DNA topoisomerase I from Lacunisphaera limnophila belongs to a family of enzymes that relax supercoiled DNA. The sequence used here may represent a single domain.

Target sequence: MDLLKQMEWHRFEHVVAAYEKQLGHDAELTGFGADGGIDVLVYEKGTRLLKRVIQCKAFNNQRVGVDLVRAFYGAMTLQKVSSGAFYTTGTYTDDAMAIGRANPNLELVDGQAFLFHILQLPLSAQLQLFDVATEGDYTTPTCASCGVKMILKTAEKGRDSGNRFWGCRNYPRCRNTLRMAQS

Starting binder: MSRLEELLEFYIELFLASMNRIEERAEETGDVELFEREMEELKEEMKEHLEFLKKIAEEEESQ

Folding the sequences together gives this model.
Amino acid sequence: MDLLKQMEWHRFEHVVAAYEKQLGHDAELTGFGADGGIDVLVYEKGTRLLKRVIQCKAFNNQRVGVDLVRAFYGAMTLQKVSSGAFYTTGTYTDDAMAIGRANPNLELVDGQAFLFHILQLPLSAQLQLFDVATEGDYTTPTCASCGVKMILKTAEKGRDSGNRFWGCRNYPRCRNTLRMAQS
Amino acid sequence: MSRLEELLEFYIELFLASMNRIEERAEETGDVELFEREMEELKEEMKEHLEFLKKIAEEEESQ
Repeated sequence: MDLLKQMEWHRFEHVVAAYEKQLGHDAELTGFGADGGIDVLVYEKGTRLLKRVIQCKAFNNQRVGVDLVRAFYGAMTLQKVSSGAFYTTGTYTDDAMAIGRANPNLELVDGQAFLFHILQLPLSAQLQLFDVATEGDYTTPTCASCGVKMILKTAEKGRDSGNRFWGCRNYPRCRNTLRMAQS
Repeated sequence: MSRLEELLEFYIELFLASMNRIEERAEETGDVELFEREMEELKEEMKEHLEFLKKIAEEEESQ
């Protein structure tokens, strides 16, 4: 089972931001609670002028579809940036890929392409990214509202009884949940 | 999983991704010489990474 398939969403964002920094780019993560689907901001070097925006999507068993890509492209337009990239640990549907081919200012990077890009870096950069990717608990999801590690729970009632899901550690004050990937 | 085992899995995935890209380019172009050259270059890179991984394994044994 490979590293990208096990990586939770918040860790993946950190790895992508670190990758951009290894390329020499002025990159930073957006904060918790940010709406709009932009995860990494890239500025023109030495300025605060936004040059490029990046969205990350960690998937275990679902391909990134056209609706997510279109929503990101809309966010690029609202930010008035000249380029953007979408990164996933998984793959894209054929219809999503067609959007990327039609729009040269939008790059779609799947998990295999990302791994290939990492291998092109100097060994020291590869090892730094490996360390970012594997530091601490990189598989338990992070609560998008609280920033704490979530807790695995089992549904106790209804037709979903026995199904497992992620709940926030701060429940009931925070009711954020995530479904587990099912195959 | 130890750090060495995780690093091994990391590099296995990186090299598999590179092999897939080389195969795709060869299919698109039909250029067998390019395929063979790129695969040989990848093999040499794998040997370099193997030397690095051997050093890590030796350090863990001495700890």

The site is largely helical. It presents the target's hydrophobic Leu3, Leu115, Phe116, Ile118, Leu119, Leu123, Leu127 and Phe130, alongside polar residues such as Asp2, Gln112, Gln126 and Asp131. The binder is a 63-residue miniprotein with two helices. All structures and binding effects here are computed estimates that await experimental testing. Each variant is built on the best design so far, called the working design, and compared with it.

## Variant 1: positions 3 and 49

Calculations indicate that changing arginine 3 to phenylalanine and histidine 49 to tryptophan strongly disfavors complex formation. In the starting binder, Arg3 lies against the target's Phe130 and forms a salt bridge with Asp131, while His49 hydrogen-bonds to the target's Gln126. The variant has no reliable pose, and either aromatic replacement could be responsible.

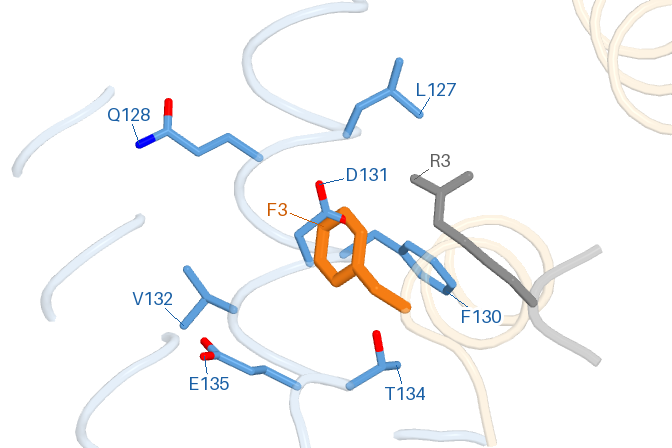
Arginine 3 to phenylalanine, overlaid on the earlier pose near the target's Phe130 and Asp131, with the old side chain gray, the new one orange and target residues blue. Here and below, any dashes link polar atoms that lie close in one sampled model; the discussion ignores those that don't recur across predictions.

## Variant 2: positions 3 and 45

With arginine 3 changed to proline and glutamate 45 to glutamine, the computed effect on binding is negative. Pro3 only grazes the target's Phe130 and forfeits the salt bridge. Gln45 keeps its contact with the target's Leu119 and adds a hydrogen bond to that residue's backbone, so proline seems the likelier culprit.

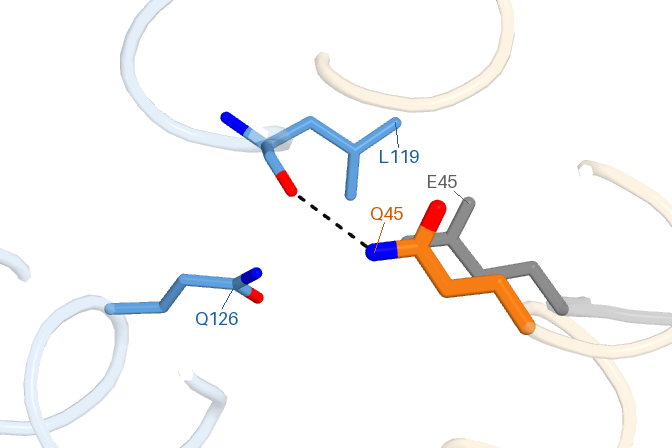
Glutamate 45 to glutamine, with the target's Leu119 and Gln126.

## Variant 3: positions 7 and 20

Changing leucine 7 to valine and asparagine 20 to aspartate is predicted to make a much looser binder. Val7 still meets the target's Leu127 and Phe130. Asp20 retains the hydrogen bond to the target's Gln112 but loses its packing there, and the binder's Tyr11 loses its hydrogen bond to Gln126. These modest shifts do not readily explain so large a penalty.

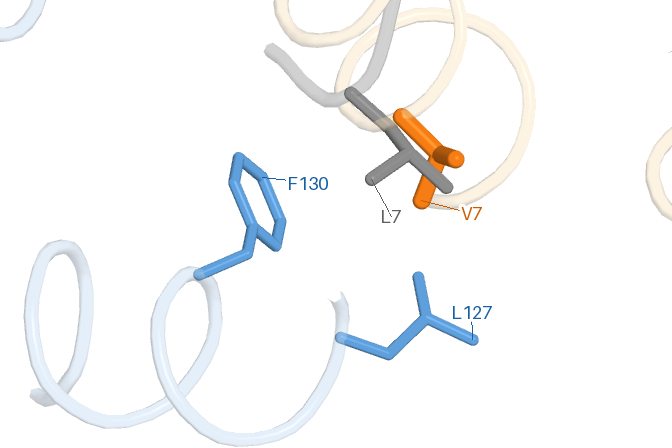
Leucine 7 to valine, with the target's Leu127 and Phe130.

## Variant 4: position 17

Replacing alanine 17 with serine disfavors the complex in the calculations. Ala17 nestles against the target's Gln112 and Leu115. Serine adds a hydrogen bond to the Gln112 backbone, but both it and the binder's Asn20 cease to pack on that residue. The hydroxyl may fit poorly in this close space.

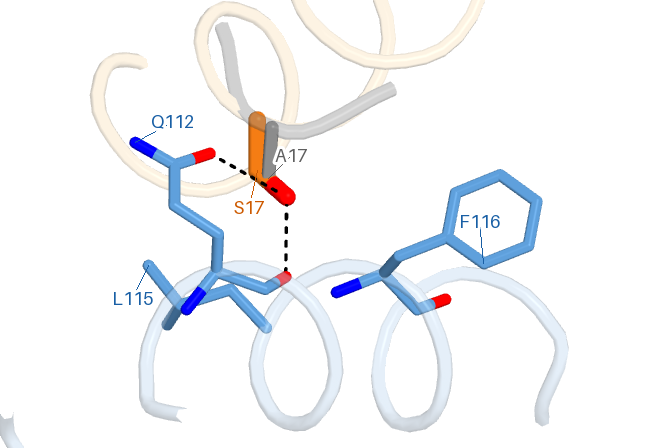
Alanine 17 to serine, with the target's Gln112, Leu115 and Phe116.

## Variant 5: position 10

For phenylalanine 10 to methionine, the computed outcome is strongly negative. Phe10 bridges the target's Leu3 and Phe130, and with methionine no dependable pose emerges. Both side chains are hydrophobic, which suggests that the ring's broad, rigid shape matters.

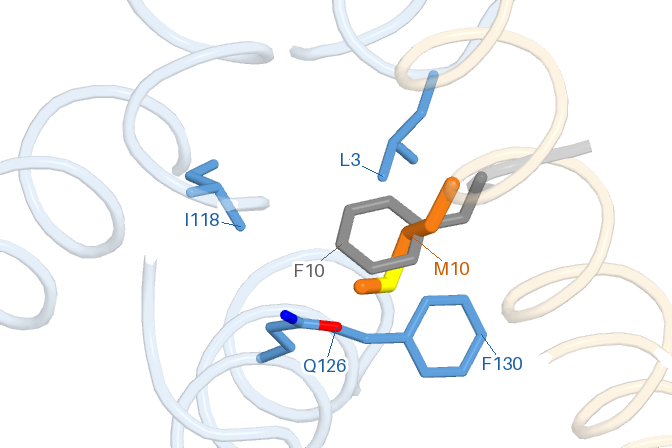
Phenylalanine 10 to methionine, overlaid on the earlier pose near the target's Leu3 and Phe130.

## Variant 6: positions 3 and 52

Changing arginine 3 to histidine and phenylalanine 52 to methionine is expected to loosen binding. His3 keeps the target's Phe130 but gives up the salt bridge to Asp131. Met52 touches the target's Leu123 but, unlike phenylalanine, misses Leu127. Either loss could contribute.

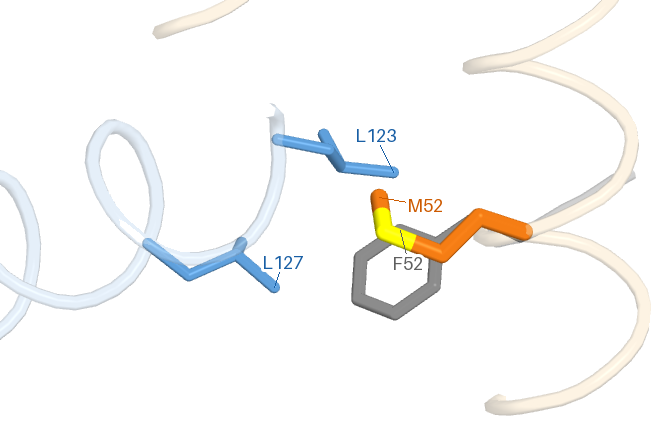
Phenylalanine 52 to methionine, with the target's Leu123 and Leu127.

## Variant 7: position 14

Modelling indicates that leucine 14 to arginine strongly disfavors association. Leu14 sits among the target's Leu115, Ile118 and Leu119, whereas the arginine variant finds no credible pose. Burying a long, charged side chain in this hydrophobic cluster is probably costly.

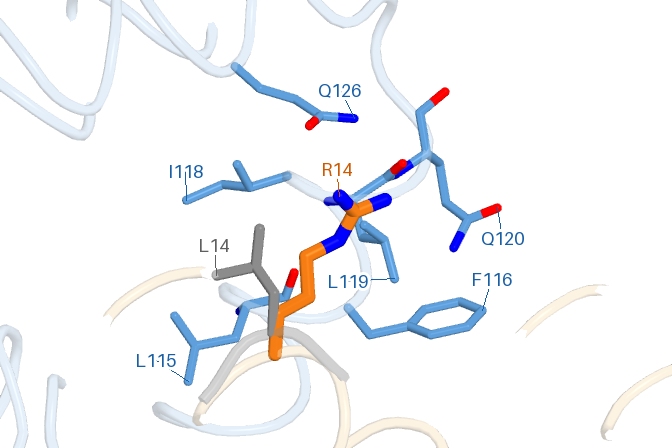
Leucine 14 to arginine, overlaid on the earlier pose near the target's Leu115, Ile118 and Leu119.

## Variant 8: positions 3 and 10

With arginine 3 changed to isoleucine and phenylalanine 10 to methionine, computed binding falls sharply. The old contacts with the target's Leu3, Phe130 and Asp131 give way to an uncertain pose. Met10 does this alone in variant 5, so little can be learned about Ile3.

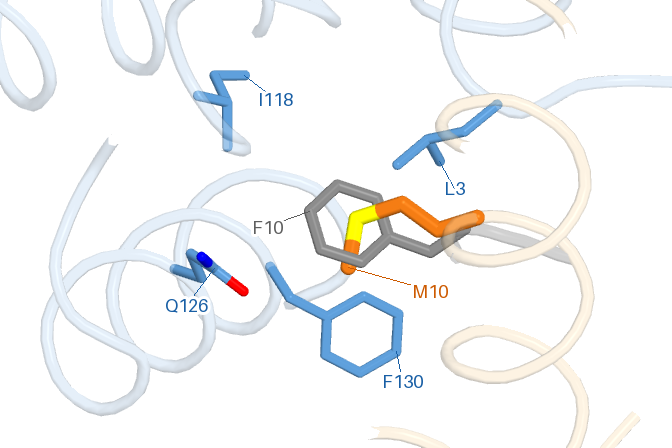
Phenylalanine 10 to methionine, overlaid on the earlier pose beside the target's Leu3, Ile118, Gln126 and Phe130.

## Variant 9: positions 2 and 6

Changing serine 2 to threonine and glutamate 6 to methionine is predicted to make a tighter binder. Position 2 has no lasting target contact in either form. Glu6 rests on the target's Phe130 and hydrogen-bonds to Tyr138, while Met6 trades that bond for packing against Thr134. A nonpolar chain plausibly suits the aromatic surface better, although methionine is not tested alone. Both replacements enter the working design.

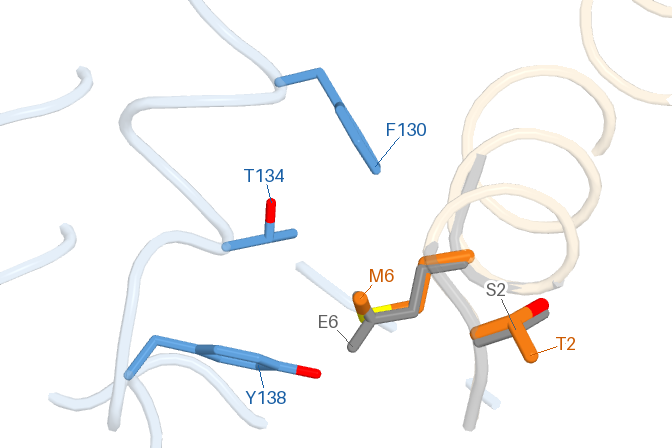
Glutamate 6 to methionine and serine 2 to threonine, with the target's Phe130, Thr134 and Tyr138.

## Variant 10: position 21

Calculations indicate that arginine 21 to tyrosine favors complex formation. Arginine packs only against the target's Phe116, whereas tyrosine also covers Gln112 and Ala113, probably because its flat ring fits this helical surface better. The binder's Ile22 takes over from Ser18 in touching Phe116. Tyr21 is carried forward.

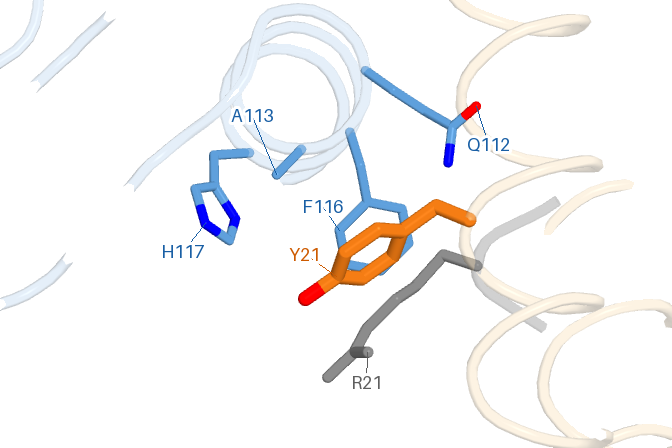
Arginine 21 to tyrosine, with the target's Gln112, Ala113 and Phe116.

## Variant 11: position 9

For glutamate 9 to aspartate, computed binding is essentially flat. The shorter side chain loses its contact with the target's Met1, which appears to contribute little. The working design keeps Glu9.

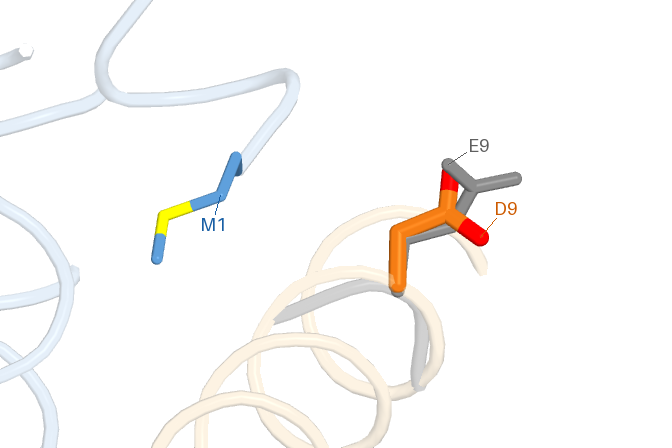
Glutamate 9 to aspartate, with the target's Met1.

## Variant 12: positions 7 and 45

Changing leucine 7 to valine and glutamate 45 to lysine is expected to leave binding neither tighter nor looser. Val7 preserves contact with the target's Phe130. Lys45 still packs on the target's Leu119, bonds to its backbone and reaches Gln120, while the binder's Tyr11 loses its bond to Gln126. Valine's acceptability here casts suspicion on Asp20 in variant 3, though the backgrounds differ and lysine may compensate. Neither replacement is kept.

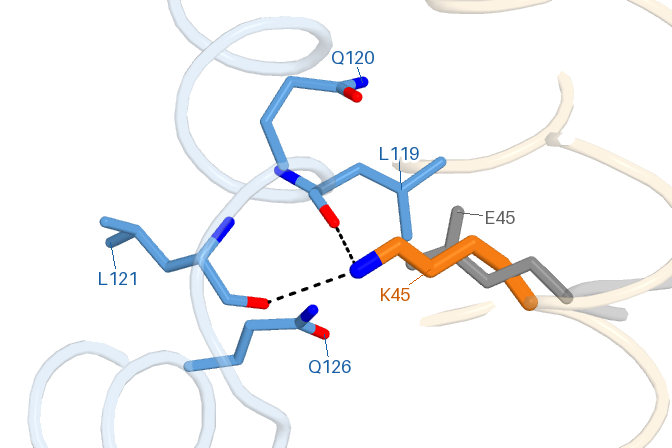
Glutamate 45 to lysine, with the target's Leu119 and Gln120.

## Variant 13: position 13

Replacing glutamate 13 with aspartate is about neutral for the modelled complex. Glu13 packs against the target's Asp2 and Leu3 and hydrogen-bonds to their backbones. Aspartate retains only the Leu3 bond, which may suffice, and both acids lie near the like charge of Asp2. Glu13 stays.

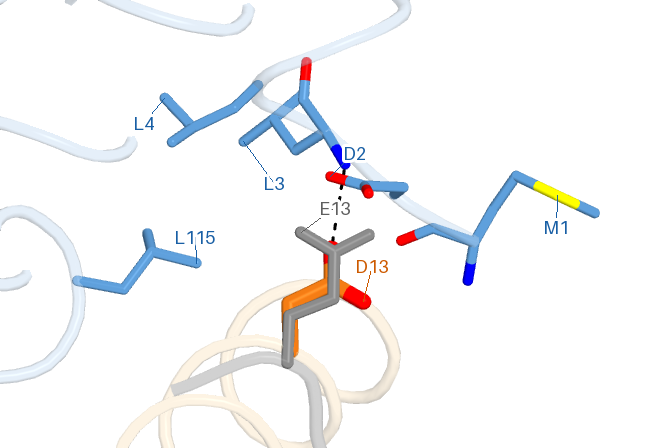
Glutamate 13 to aspartate, with the target's Asp2 and Leu3.

## Variant 14: position 7

For leucine 7 to phenylalanine, the computed effect on binding is negative. Leu7 touches the target's Phe130 in the working design, and the ring reaches Leu127 as well. The added contact does not explain the decline, though the extra bulk may strain the fit.

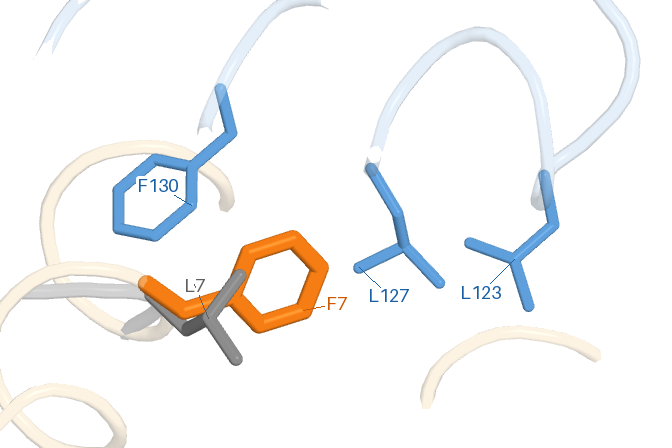
Leucine 7 to phenylalanine, with the target's Leu123, Leu127 and Phe130.

## Variant 15: positions 17 and 52

Changing alanine 17 to glycine and phenylalanine 52 to histidine is predicted to tighten binding. Gly17 only brushes the target's Gln112 and Leu115, while His52 preserves ring packing on Leu123 and Leu127. Elsewhere, the binder's Leu7 regains the target's Leu127, Tyr11 exchanges its Gln126 bond for packing on Leu123, and Glu13 shifts a backbone bond from Asp2 to Leu4. The binder may settle differently, but neither replacement can be credited alone. Both are carried forward.

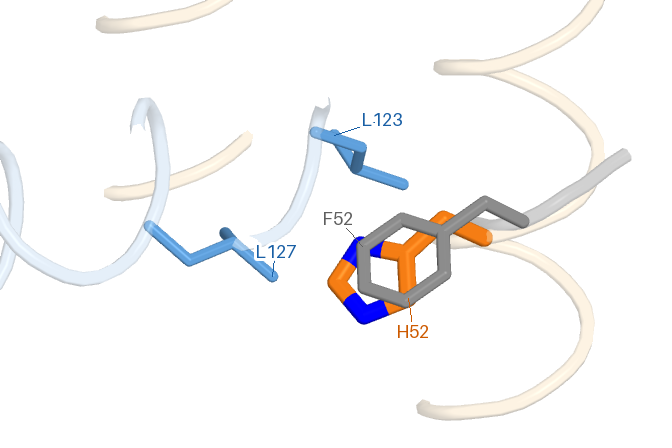
Phenylalanine 52 to histidine, with the target's Leu123 and Leu127.

## Variant 16: positions 13 and 50

Calculations indicate that glutamate 13 to aspartate with leucine 50 to alanine barely affects complex formation. Asp13 keeps the backbone bond to the target's Leu3 but loses the one to Leu4, along with packing on Leu3 and Leu115. Neither residue at position 50 steadily touches the target. The working design is unchanged.

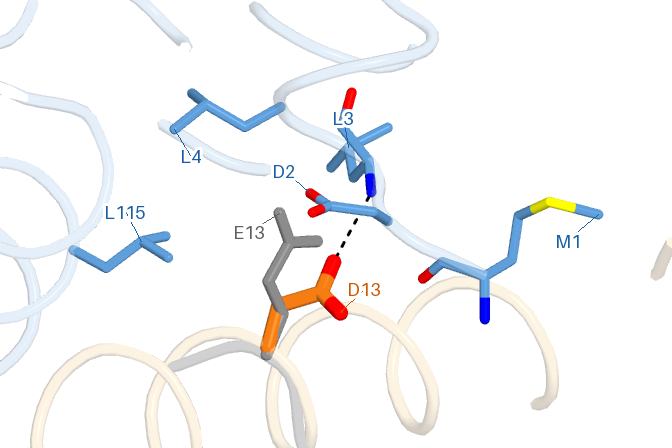
Glutamate 13 to aspartate, with the target's Asp2, Leu3, Leu4 and Leu115.

## Variant 17: positions 1 and 14

With methionine 1 changed to isoleucine and leucine 14 to tryptophan, the computed outcome is strongly negative, and no reliable pose remains. The binder's Met1 had touched only the target's own Met1, while Leu14 had filled the space among Leu115, Ile118 and Leu119. Crowding by tryptophan is the more plausible cause, though it is not isolated.

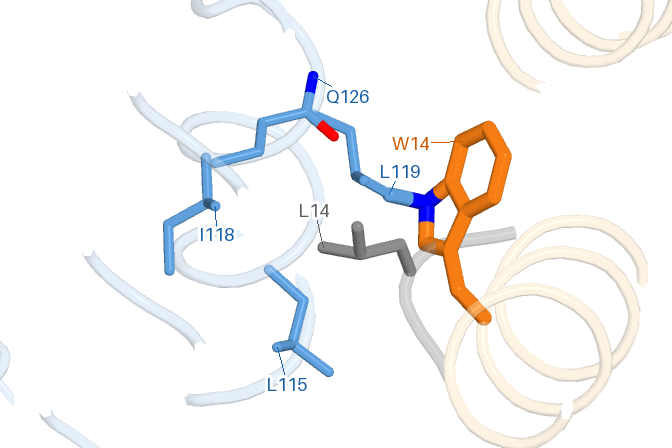
Leucine 14 to tryptophan, with the target's Leu115, Ile118 and Leu119.

## Variant 18: positions 13 and 61

Changing glutamate 13 to aspartate and glutamate 61 to alanine is expected to leave binding much the same. Asp13 again sheds packing but holds the backbone bond to the target's Leu3, and position 61 makes no persistent contact before or after. Neither replacement is adopted.

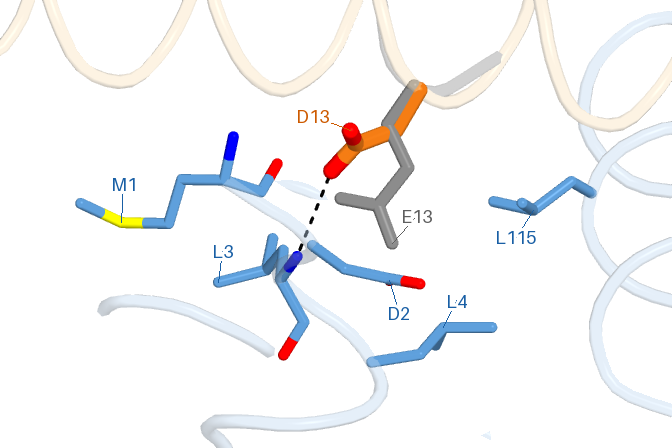
Glutamate 13 to aspartate, with the target's Met1, Asp2, Leu3 and Leu4.

## What the target wants

The best design overall is variant 15, which carries Thr2, Met6, Gly17, Tyr21 and His52. It is predicted to bind far better than the starting design, with a confidently modelled interface.

Final binder: MTRLEMLLEFYIELFLGSMNYIEERAEETGDVELFEREMEELKEEMKEHLEHLKKIAEEEESQ

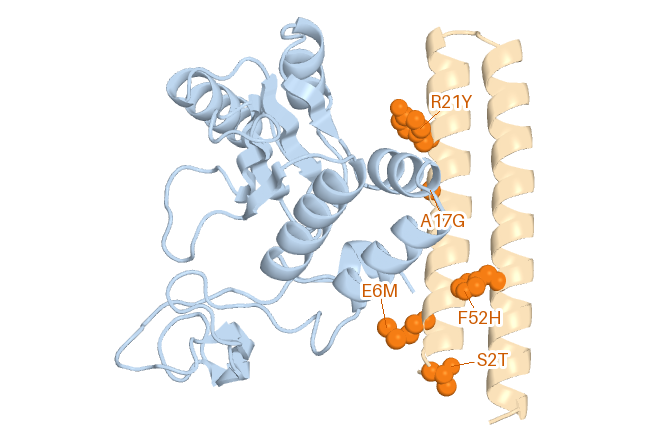
The final complex, with the target pale blue, the binder pale orange and side chains that differ from the start as orange spheres.

The predictions favor a closely fitted hydrophobic center on the binder's first helix: an aromatic ring at position 10 between the target's Leu3 and Phe130, and leucine at 14 against Leu115, Ile118 and Leu119. Around the target's Phe130, they favor methionine at 6, a moderate aliphatic side chain at 7, and arginine at 3 paired with Asp131, although position 3 is never varied alone. Near the target's Gln112 and Phe116, they favor glycine or alanine at 17, asparagine at 20 and tyrosine at 21.

On the binder's second helix, the best model keeps His49 bonded to the target's Gln126 and a ring at 52 spanning Leu123 and Leu127. Either acid serves at binder position 13, and positions 9, 45, 50 and 61 appear tolerant of the replacements seen in neutral variants.

The calculations argue against methionine at 10, charge or great bulk at 14, phenylalanine at 7 and serine at 17. An added hydrogen bond or contact does not by itself improve predicted binding at this site, where the size and shape of each side chain appear to matter more.